# Fitting a minibinder to a Verrucomicrobiota membrane-binding protein

The surface covered by this binder was a spread of beta strands and their connecting loops, where aromatic rings and methionines lay among charged side chains. It belonged to a membrane-binding protein from Verrucomicrobiota, and the binder was a 64-residue miniprotein with three helices. All structures and binding effects described here were computed, not measured.

Target sequence: MKQLLTFLLCALCLSSCEKQPAEVDFADKDVEMLNEGKEANYKGKPYTGLIRNKHSNGKSAGEYPYQNGKMQGVMKEWWENGQQSAETNFDHGQRHGLNRYWDMKGHQTKEQIYDHDKSISEKHL

Starting binder sequence: MSKREGETDQEREKRDYEEAKKKALELIKQGKDEEAYKIVMQLDPPQRPLLYSMFLKEVEKMMQ

This is the structural model for those sequences.
């Protein structure tokens, strides 16, 4: 009796408290991105975790961090040859802070400072 | 990216996005994925692989 009830409570707890995966692939059918990718749901709920995307050649194209359904933290993107192409800071789904961009040869080409999607400084290199 | 007189950087960015999205979705519907990719990667910033992947998914839904 007691162990069966404990098992049932654990099963119900796991079912009702389902945690989202820490990382998911963009191609996952349960991933839905909204608002130009600034927002994400997983299985219809606001996602918290990392979404990964790949180029057609299988190499990483990007890593997109979300918190409570909104992009939060450092987004990273790569060219098809594996060279990093972007490092973009987000706050509550908006670009905020320092953002840097590189060409396929690894030369930094642009640096921007944003205040919640509003460019307040731009430097071409 | 050509700018128009009196246009802010944010307005130019939004206009460029919408124009590229319209072109890319139409090209993907025609099976011209590589051409759509090139258009999206010209956006500012020019590294927009996420947007391209999102447009592919959007067309997949339309064709169901």
């Amino acid at each position: 009796m007691k162990q069966l009830l404990t098992f049932l409570l654990c099963a119900l707890c796991l079912s009702s408290c389902e945690k989202q995966p820490a990382e998911v692939d963009f191609a996952d059918k349960d991933v839905e991105m909204l608002n130009e990718g600034k927002e994400a749901n997983y299985k219809g709920k606001p996602y918290t975790g990392l979404i990964r995307n790949k180029h057609s050649n299988g190499k990483s194209a990007g890593e997109y961090p979300y918190q409570n359904g909104k992009m939060q933290g450092v987004m990273k993107e790569w060219w098809e040859n594996g060279q990093q192409s972007a490092e973009t800071n987000f706050d509550h789904g908006q670009r905020h802070g320092l953002n840097r961009y590189w060409d396929m040869k690894g030369h930094q080409t642009k640096e921007q400072i944003y205040d919640h999607d509003k460019s307040i400084s731009e430097k071409h290199l | 990216m050509s700018k128009r007189e009196g246009e802010t950087d944010q307005e130019r960015e939004k206009r460029d996005y919408e124009e590229a999205k319209k072109k890319a979705l139409e090209l993907i519907k025609q099976g011209k994925d590589e051409e759509a990719y090139k258009i999206v990667m010209q956006l500012d910033p020019p590294q927009r692989p996420l947007l391209y992947s999102m447009f592919l998914k959007e067309v997949e839904k339309m064709m169901q």

The starting binder met the target mainly through helix 3 and the loop before it, with further contacts from helices 1 and 2. Each step made one or two swaps in the current lead, meaning the best binder so far, and was judged against it.

## 1. Position 9

Leucine in place of Asp9, in helix 1, brought a large predicted loss. The aspartate had made no steady target contact, yet the variant could not be placed reliably on the target. The contacts did not explain this, and the starting design stayed the current lead.

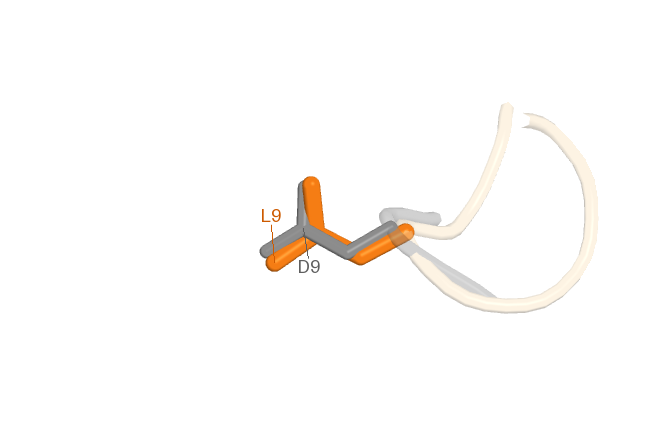
Leucine (orange) in place of Asp9 (gray), overlaid on the earlier pose, with no target residue (blue in other close-ups) near enough to draw. In every panel, a dashed line is a polar contact in that particular model; the discussion ignores those that don't recur across predictions.

## 2. Positions 46 and 47

With tryptophan in place of Pro46 and histidine in place of Gln47, both in the loop, the modelled interface deteriorated. Tryptophan reached the target's Tyr101, where proline had had no steady partner. But glutamine had rested against target Trp79 and Ser85, and histidine only grazed Glu77. The new aromatic contact may not have repaid that loss, and the pair was dropped.

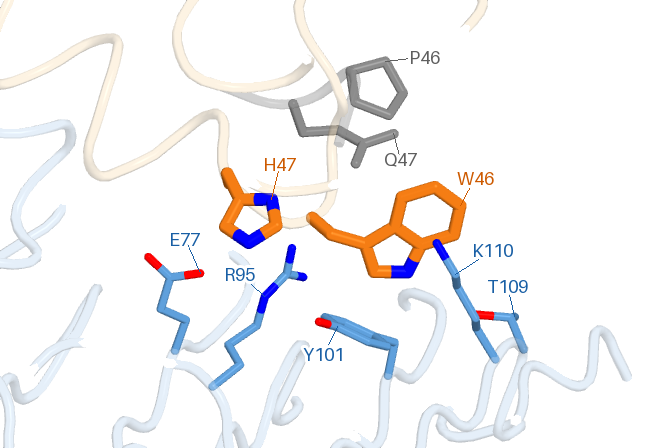
Tryptophan in place of Pro46 and histidine in place of Gln47, with target Glu77, Arg95 and Tyr101.

## 3. Position 50

Glutamine in place of Leu50, in helix 3, was predicted to weaken binding greatly. Leucine had nestled against the target's Phe26, Met33 and Tyr64, whereas the variant had no dependable bound position. A polar amide probably suited this greasy patch poorly, since burying it costs hydrogen bonds to water. Leucine stayed.

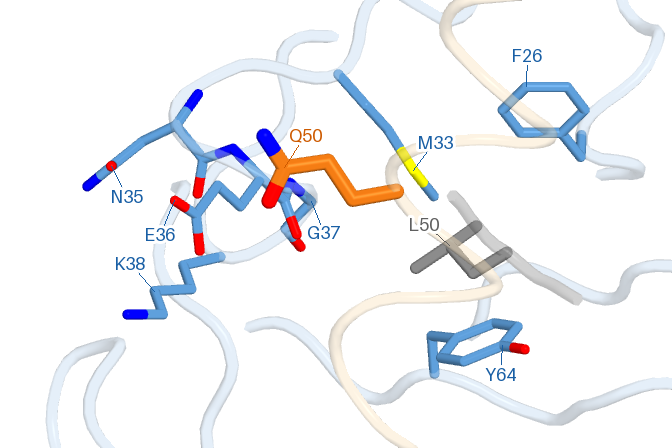
Glutamine in place of Leu50, overlaid on the earlier pose beside target Phe26, Met33 and Tyr64.

## 4. Positions 10 and 17

Helix 1 received glutamate in place of Gln10 and asparagine in place of Tyr17, for a large predicted loss. Gln10 had hydrogen-bonded to the backbone of target Asp117 and touched Lys118, while Tyr17 had leaned on target Glu36. The variant's placement was uncertain, and it was discarded. Either an acid near Asp117 or the missing ring could have been responsible.

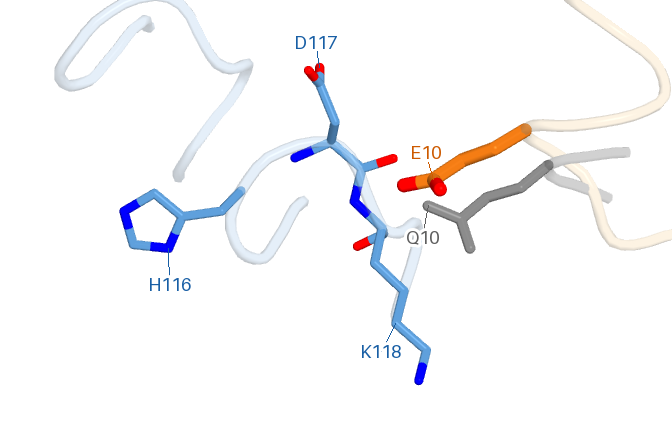
Glutamate in place of Gln10, overlaid on the earlier pose beside target His116, Asp117 and Lys118.

## 5. Positions 10 and 54

With leucine in place of Gln10 and glycine in place of Met54, the modelled interface deteriorated sharply, leaving no clear bound arrangement. Met54, in helix 3, had covered the target's Phe26, Met33, Glu36 and Gly37. Glycine offers no side chain and tends to loosen helices, while leucine cannot make glutamine's side-chain hydrogen bonds. Both swaps were plausible causes, and neither was kept.

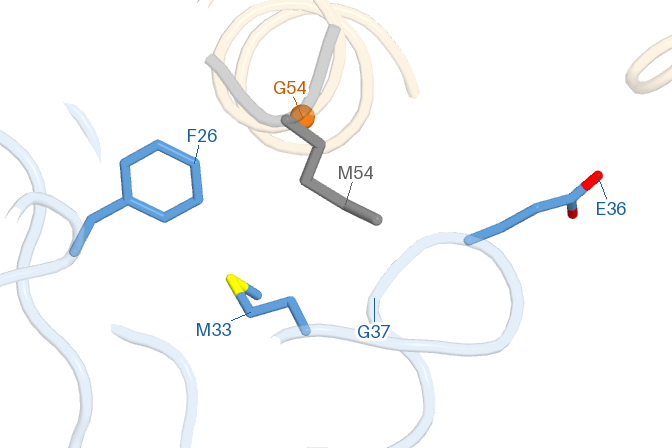
Glycine in place of Met54, with target Phe26, Met33, Glu36 and Gly37.

## 6. Positions 44 and 57

Tyrosine in place of Asp44, in the loop, and valine in place of Lys57, in helix 3, were predicted to weaken binding. Asp44's salt bridge to target Lys110 gave way to a faint touch on Glu36. Valine still met target Phe26 but lacked lysine's hydrogen bonds to the backbone of Phe26, Asp28 and Val31. The bridge from binder Glu13 to target Arg95 also vanished. New contacts from binder residues 46 to 48 apparently could not compensate, so the current lead stood.

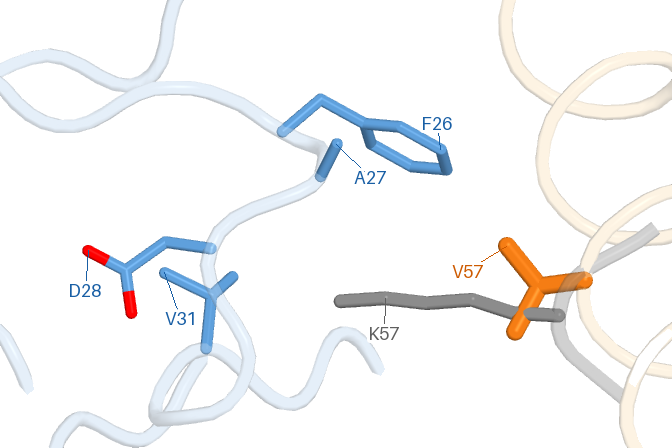
Valine in place of Lys57, with target Phe26, Asp28 and Val31.

## 7. Position 50

Valine in place of Leu50 produced a large predicted loss and was set aside. No trustworthy complex emerged, even though the side chain remained hydrophobic. Valine is shorter and less comfortable in a helix, which suggested that the target's Phe26, Met33 and Tyr64 called for leucine's reach and shape as well as its greasiness.

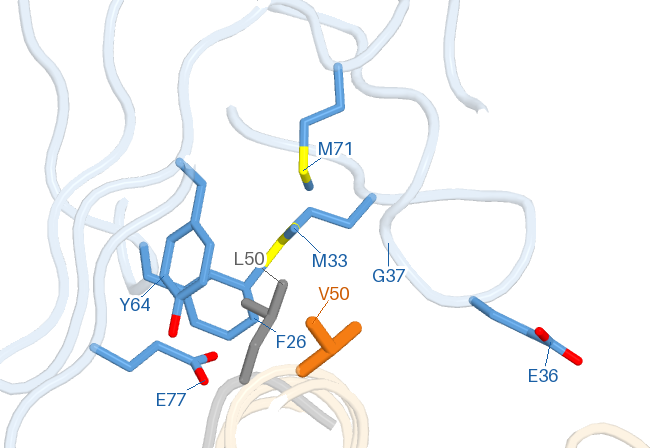
Valine in place of Leu50, with target Phe26, Met33 and Tyr64.

## 8. Positions 53 and 54

Helix 3 took leucine in place of Ser53 and histidine in place of Met54, and the modelled interface deteriorated severely. Serine had touched the target's Phe26 and hydrogen-bonded to its Asn53. Leucine lacks that hydroxyl, and histidine is stiffer and more polar than methionine. Either might have spoiled the fit around Phe26, but the rejected variant gave no reliable contacts to inspect.

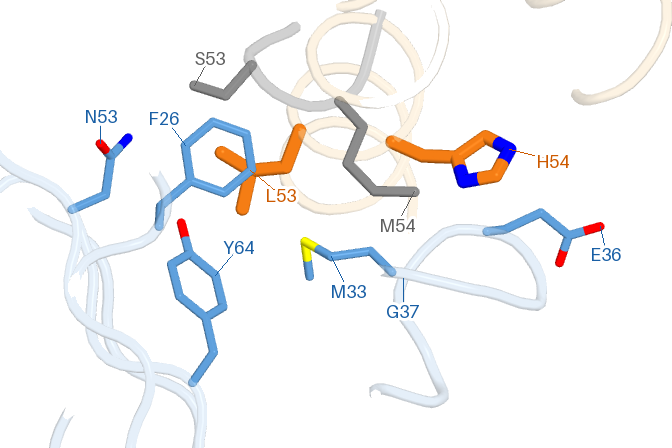
Leucine in place of Ser53 and histidine in place of Met54, with target Phe26, Met33 and Asn53.

## 9. Positions 17 and 49

Histidine in place of Tyr17 and leucine in place of Pro49 were predicted to weaken binding greatly. Tyr17 had lain against target Glu36, and Pro49, near the start of helix 3, against target Glu77. The variant found no convincing position and was dropped, with the share of each swap unresolved.

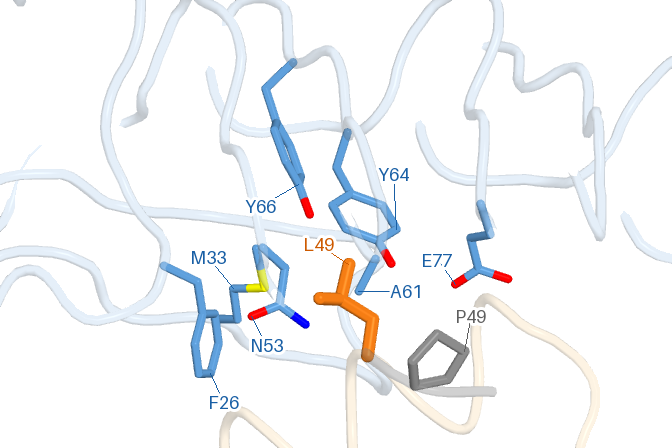
Leucine in place of Pro49, overlaid on the earlier pose beside target Asn53, Tyr64 and Glu77.

## 10. Position 37

Threonine in place of Tyr37, in helix 2, gave a predicted loss. Tyrosine had only brushed the target's His55 and Glu80, and threonine made no lasting contact. Binder Gln10 also lost its hydrogen bond to the backbone of target Asp117, so the ring may have helped position the binder indirectly. Tyrosine was retained.

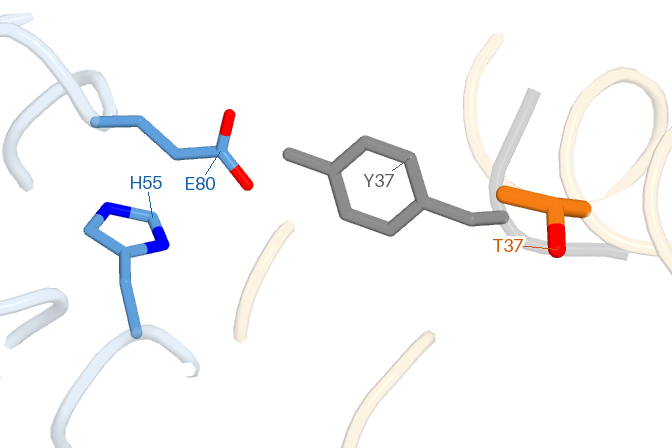
Threonine in place of Tyr37, with target His55 and Glu80.

## 11. Positions 44 and 57

With glutamate in place of Asp44 and tyrosine in place of Lys57, the modelled interface deteriorated sharply, and the binder's location became uncertain. Glutamate preserved the charge that had paired with target Lys110 but added length. Tyrosine removed the flexible amine suited to the target backbone around Phe26. Either could have upset polar geometry, and both were discarded.

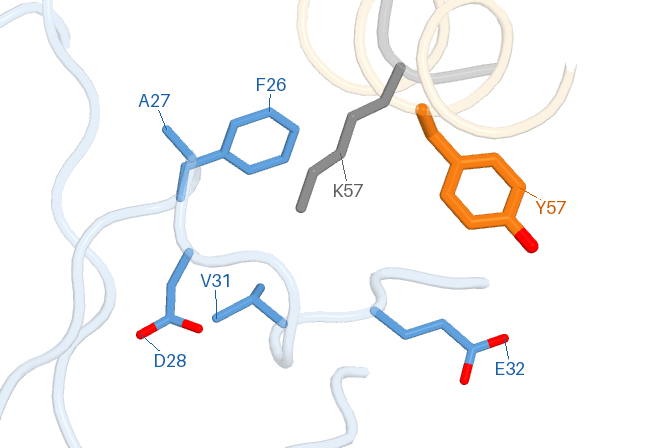
Tyrosine in place of Lys57, overlaid on the earlier pose beside target Phe26, Asp28 and Val31.

## 12. Position 46

Leucine in place of Pro46 led to a large predicted loss, so proline stayed. It had had no steady target partner, yet the variant lacked a credible bound arrangement. Proline's rigidity may have shaped the loop, although the contacts did not explain why the pair containing tryptophan in step 2 cost less.

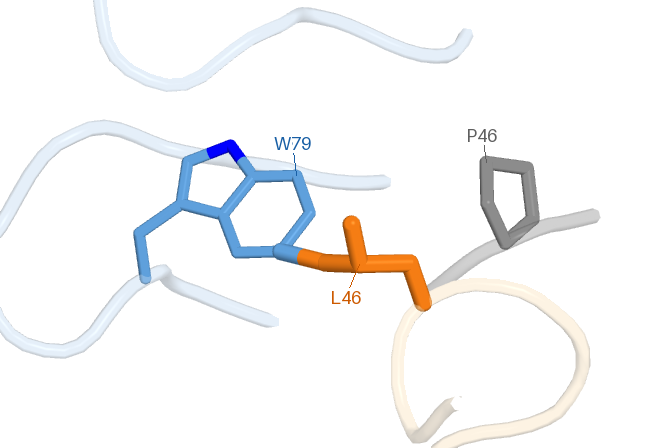
Leucine in place of Pro46, with target Trp79.

## 13. Positions 49 and 50

Tryptophan in place of Pro49 and tyrosine in place of Leu50 were predicted to weaken binding severely. The original residues had fitted against target Glu77 and the Phe26 patch, respectively, while the variant could not be seated with confidence. Two adjacent bulky rings may have crowded the start of helix 3. Neither went forward.

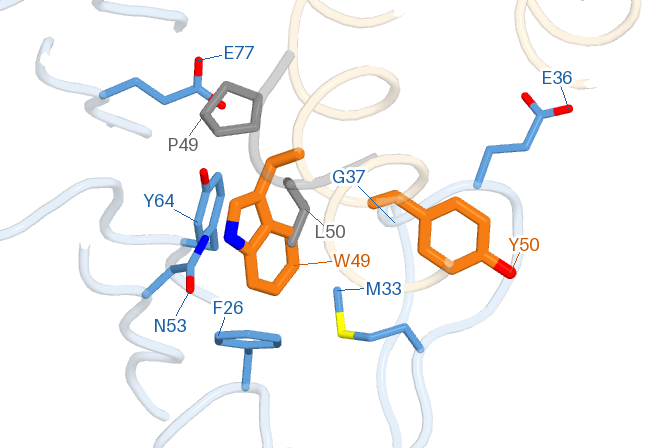
Tryptophan in place of Pro49 and tyrosine in place of Leu50, with target Phe26, Tyr64 and Glu77.

## 14. Positions 37 and 54

Phenylalanine in place of both Tyr37 and Met54 brought a large predicted loss and left the current lead unchanged. One swap removed a hydroxyl at the interface's edge, and the other put a rigid ring where methionine had lain across target Phe26 and Met33. A shape mismatch there was plausible, but the variant's placement was unreliable and neither swap was tested alone.

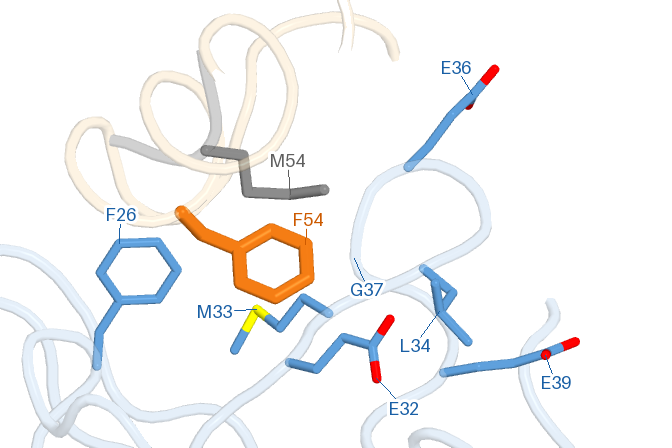
Phenylalanine in place of Met54, overlaid on the earlier pose beside target Phe26, Met33 and Glu36.

## 15. Positions 44 and 50

With proline in place of Asp44 and valine in place of Leu50, the modelled interface deteriorated greatly, and no well-defined complex remained. Proline removed the charge facing target Lys110, but valine alone had already caused a large predicted loss in step 7. Proline did not rescue it, and the pair was dropped.

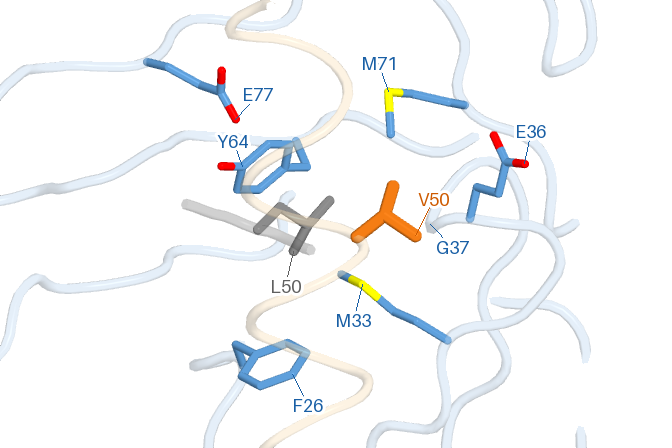
Valine in place of Leu50, overlaid on the earlier pose beside target Phe26, Met33 and Tyr64.

## 16. Positions 45 and 49

Alanine in place of Pro45, in the loop, and glutamine in place of Pro49 gave a predicted gain and formed the new current lead. Alanine gave up proline's contact with target Tyr101. Glutamine stayed against target Glu77 and added a hydrogen bond through its own backbone, which, unlike proline's, has an NH to donate.

The binder also shifted. Its Pro46 met target Thr88 and Arg95, and its Gln47 bonded to the backbone of target Glu36, while its Gln10 lost the bond to the backbone of target Asp117. The freed NH was an attractive explanation, but the credit belonged to the pair.

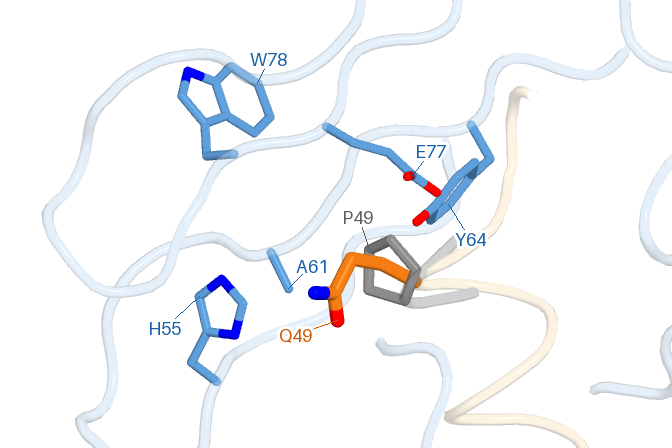
Glutamine in place of Pro49, with target His55, Tyr64, Glu77 and Trp78.

## 17. Positions 14 and 17

Arginine in place of Lys14 and tryptophan in place of Tyr17, both in helix 1, were predicted to strengthen binding and were carried forward. Both old side chains had rested on target Glu36. Arginine now formed a salt bridge with it, while tryptophan hardly reached it. Arginine's broad guanidinium group pairs well with carboxylates and may have driven the gain, though it was never tested alone.

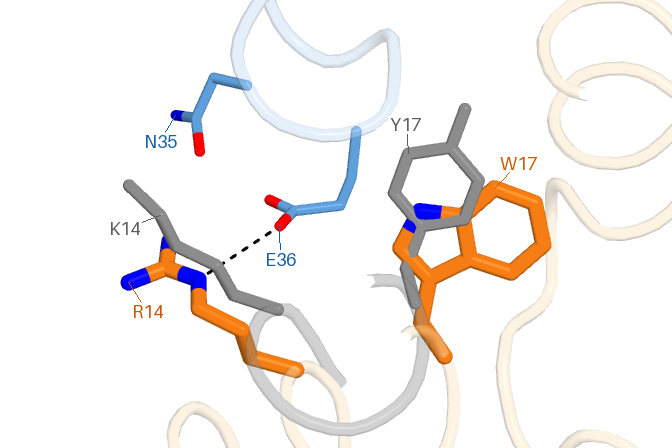
Arginine in place of Lys14 and tryptophan in place of Tyr17, with target Asn35 and Glu36.

## 18. Positions 48 and 49

With tryptophan in place of Arg48 and threonine in place of Gln49, at the start of helix 3, the modelled interface deteriorated. Both positions kept their backbone hydrogen bonds to target Glu77, and threonine added a side-chain bond. The binder's loop also gained contacts with target Arg95 and Phe90. However, position 48 no longer lay against target Tyr101, and binder Arg14 lost its bridge to target Glu36. That broken bridge may have outweighed the additions, and the swaps were not kept.

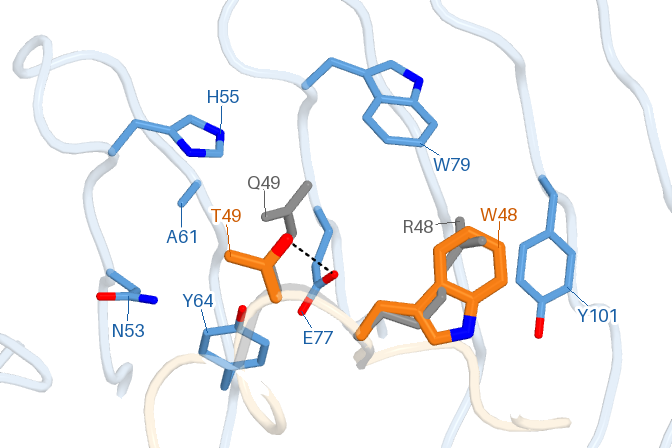
Tryptophan in place of Arg48 and threonine in place of Gln49, with target Glu77, Trp79 and Tyr101.

## 19. Position 47

With asparagine in place of Gln47, the modelled interface improved, and the swap joined the current lead. The amide, shorter by one carbon, kept the hydrogen bond to the backbone of target Glu36 and settled against Met75. Binder Pro46 gained contact with target Phe90, while binder Arg48 left target Tyr101. The shorter side chain probably let the loop sit more snugly.

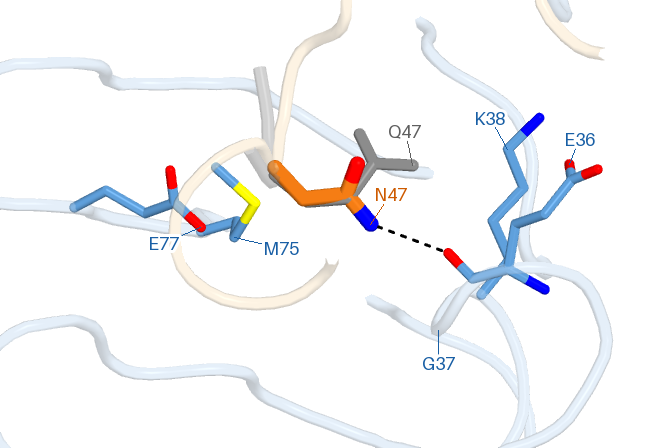
Asparagine in place of Gln47, with target Glu36, Gly37 and Met75.

## What this target wants from a binder

The best design came from step 19 and carried Arg14, Trp17, Ala45, Asn47 and Gln49. It represented a large predicted gain over the start, with a confidently modelled interface.

Final binder sequence: MSKREGETDQERERRDWEEAKKKALELIKQGKDEEAYKIVMQLDAPNRQLLYSMFLKEVEKMMQ

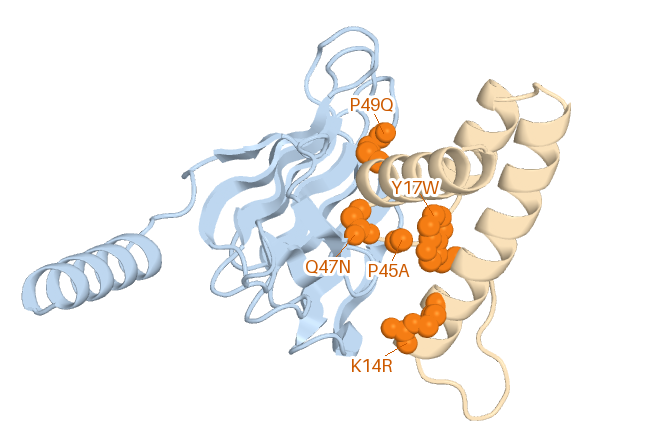
The whole final complex, with the target pale blue, the binder pale orange and side chains that differ from the start as orange spheres.

The predictions favored a hydrophobic center on helix 3, with binder Leu50 and Met54 covering target Phe26 and Met33, and Leu50 also reaching Tyr64. Beside them, the binder's small Ser53 bonded to target Asn53, and its long Lys57 to the backbone of target Phe26. The evidence was clearest for Leu50, since the others changed only in pairs.

Around that center, the predictions favored backbone hydrogen bonds from binder residues 48 to 50 to target Glu77, proline at 46 and a short amide at 47. Complementary charges joined binder Glu13, Arg14 and Asp44 to target Arg95, Glu36 and Lys110, respectively. Binder Gln10 bonded to target Asp117, and the untested binder Met41 rested on target Trp79.

The predictions argued against a polar or shorter residue at 50, leucine at 46 and, less directly, rings or glycine at 54 and losing the lysine at 57. They also favored keeping binder Asp9 and Tyr37, where swaps brought predicted losses despite little or no contact with the target.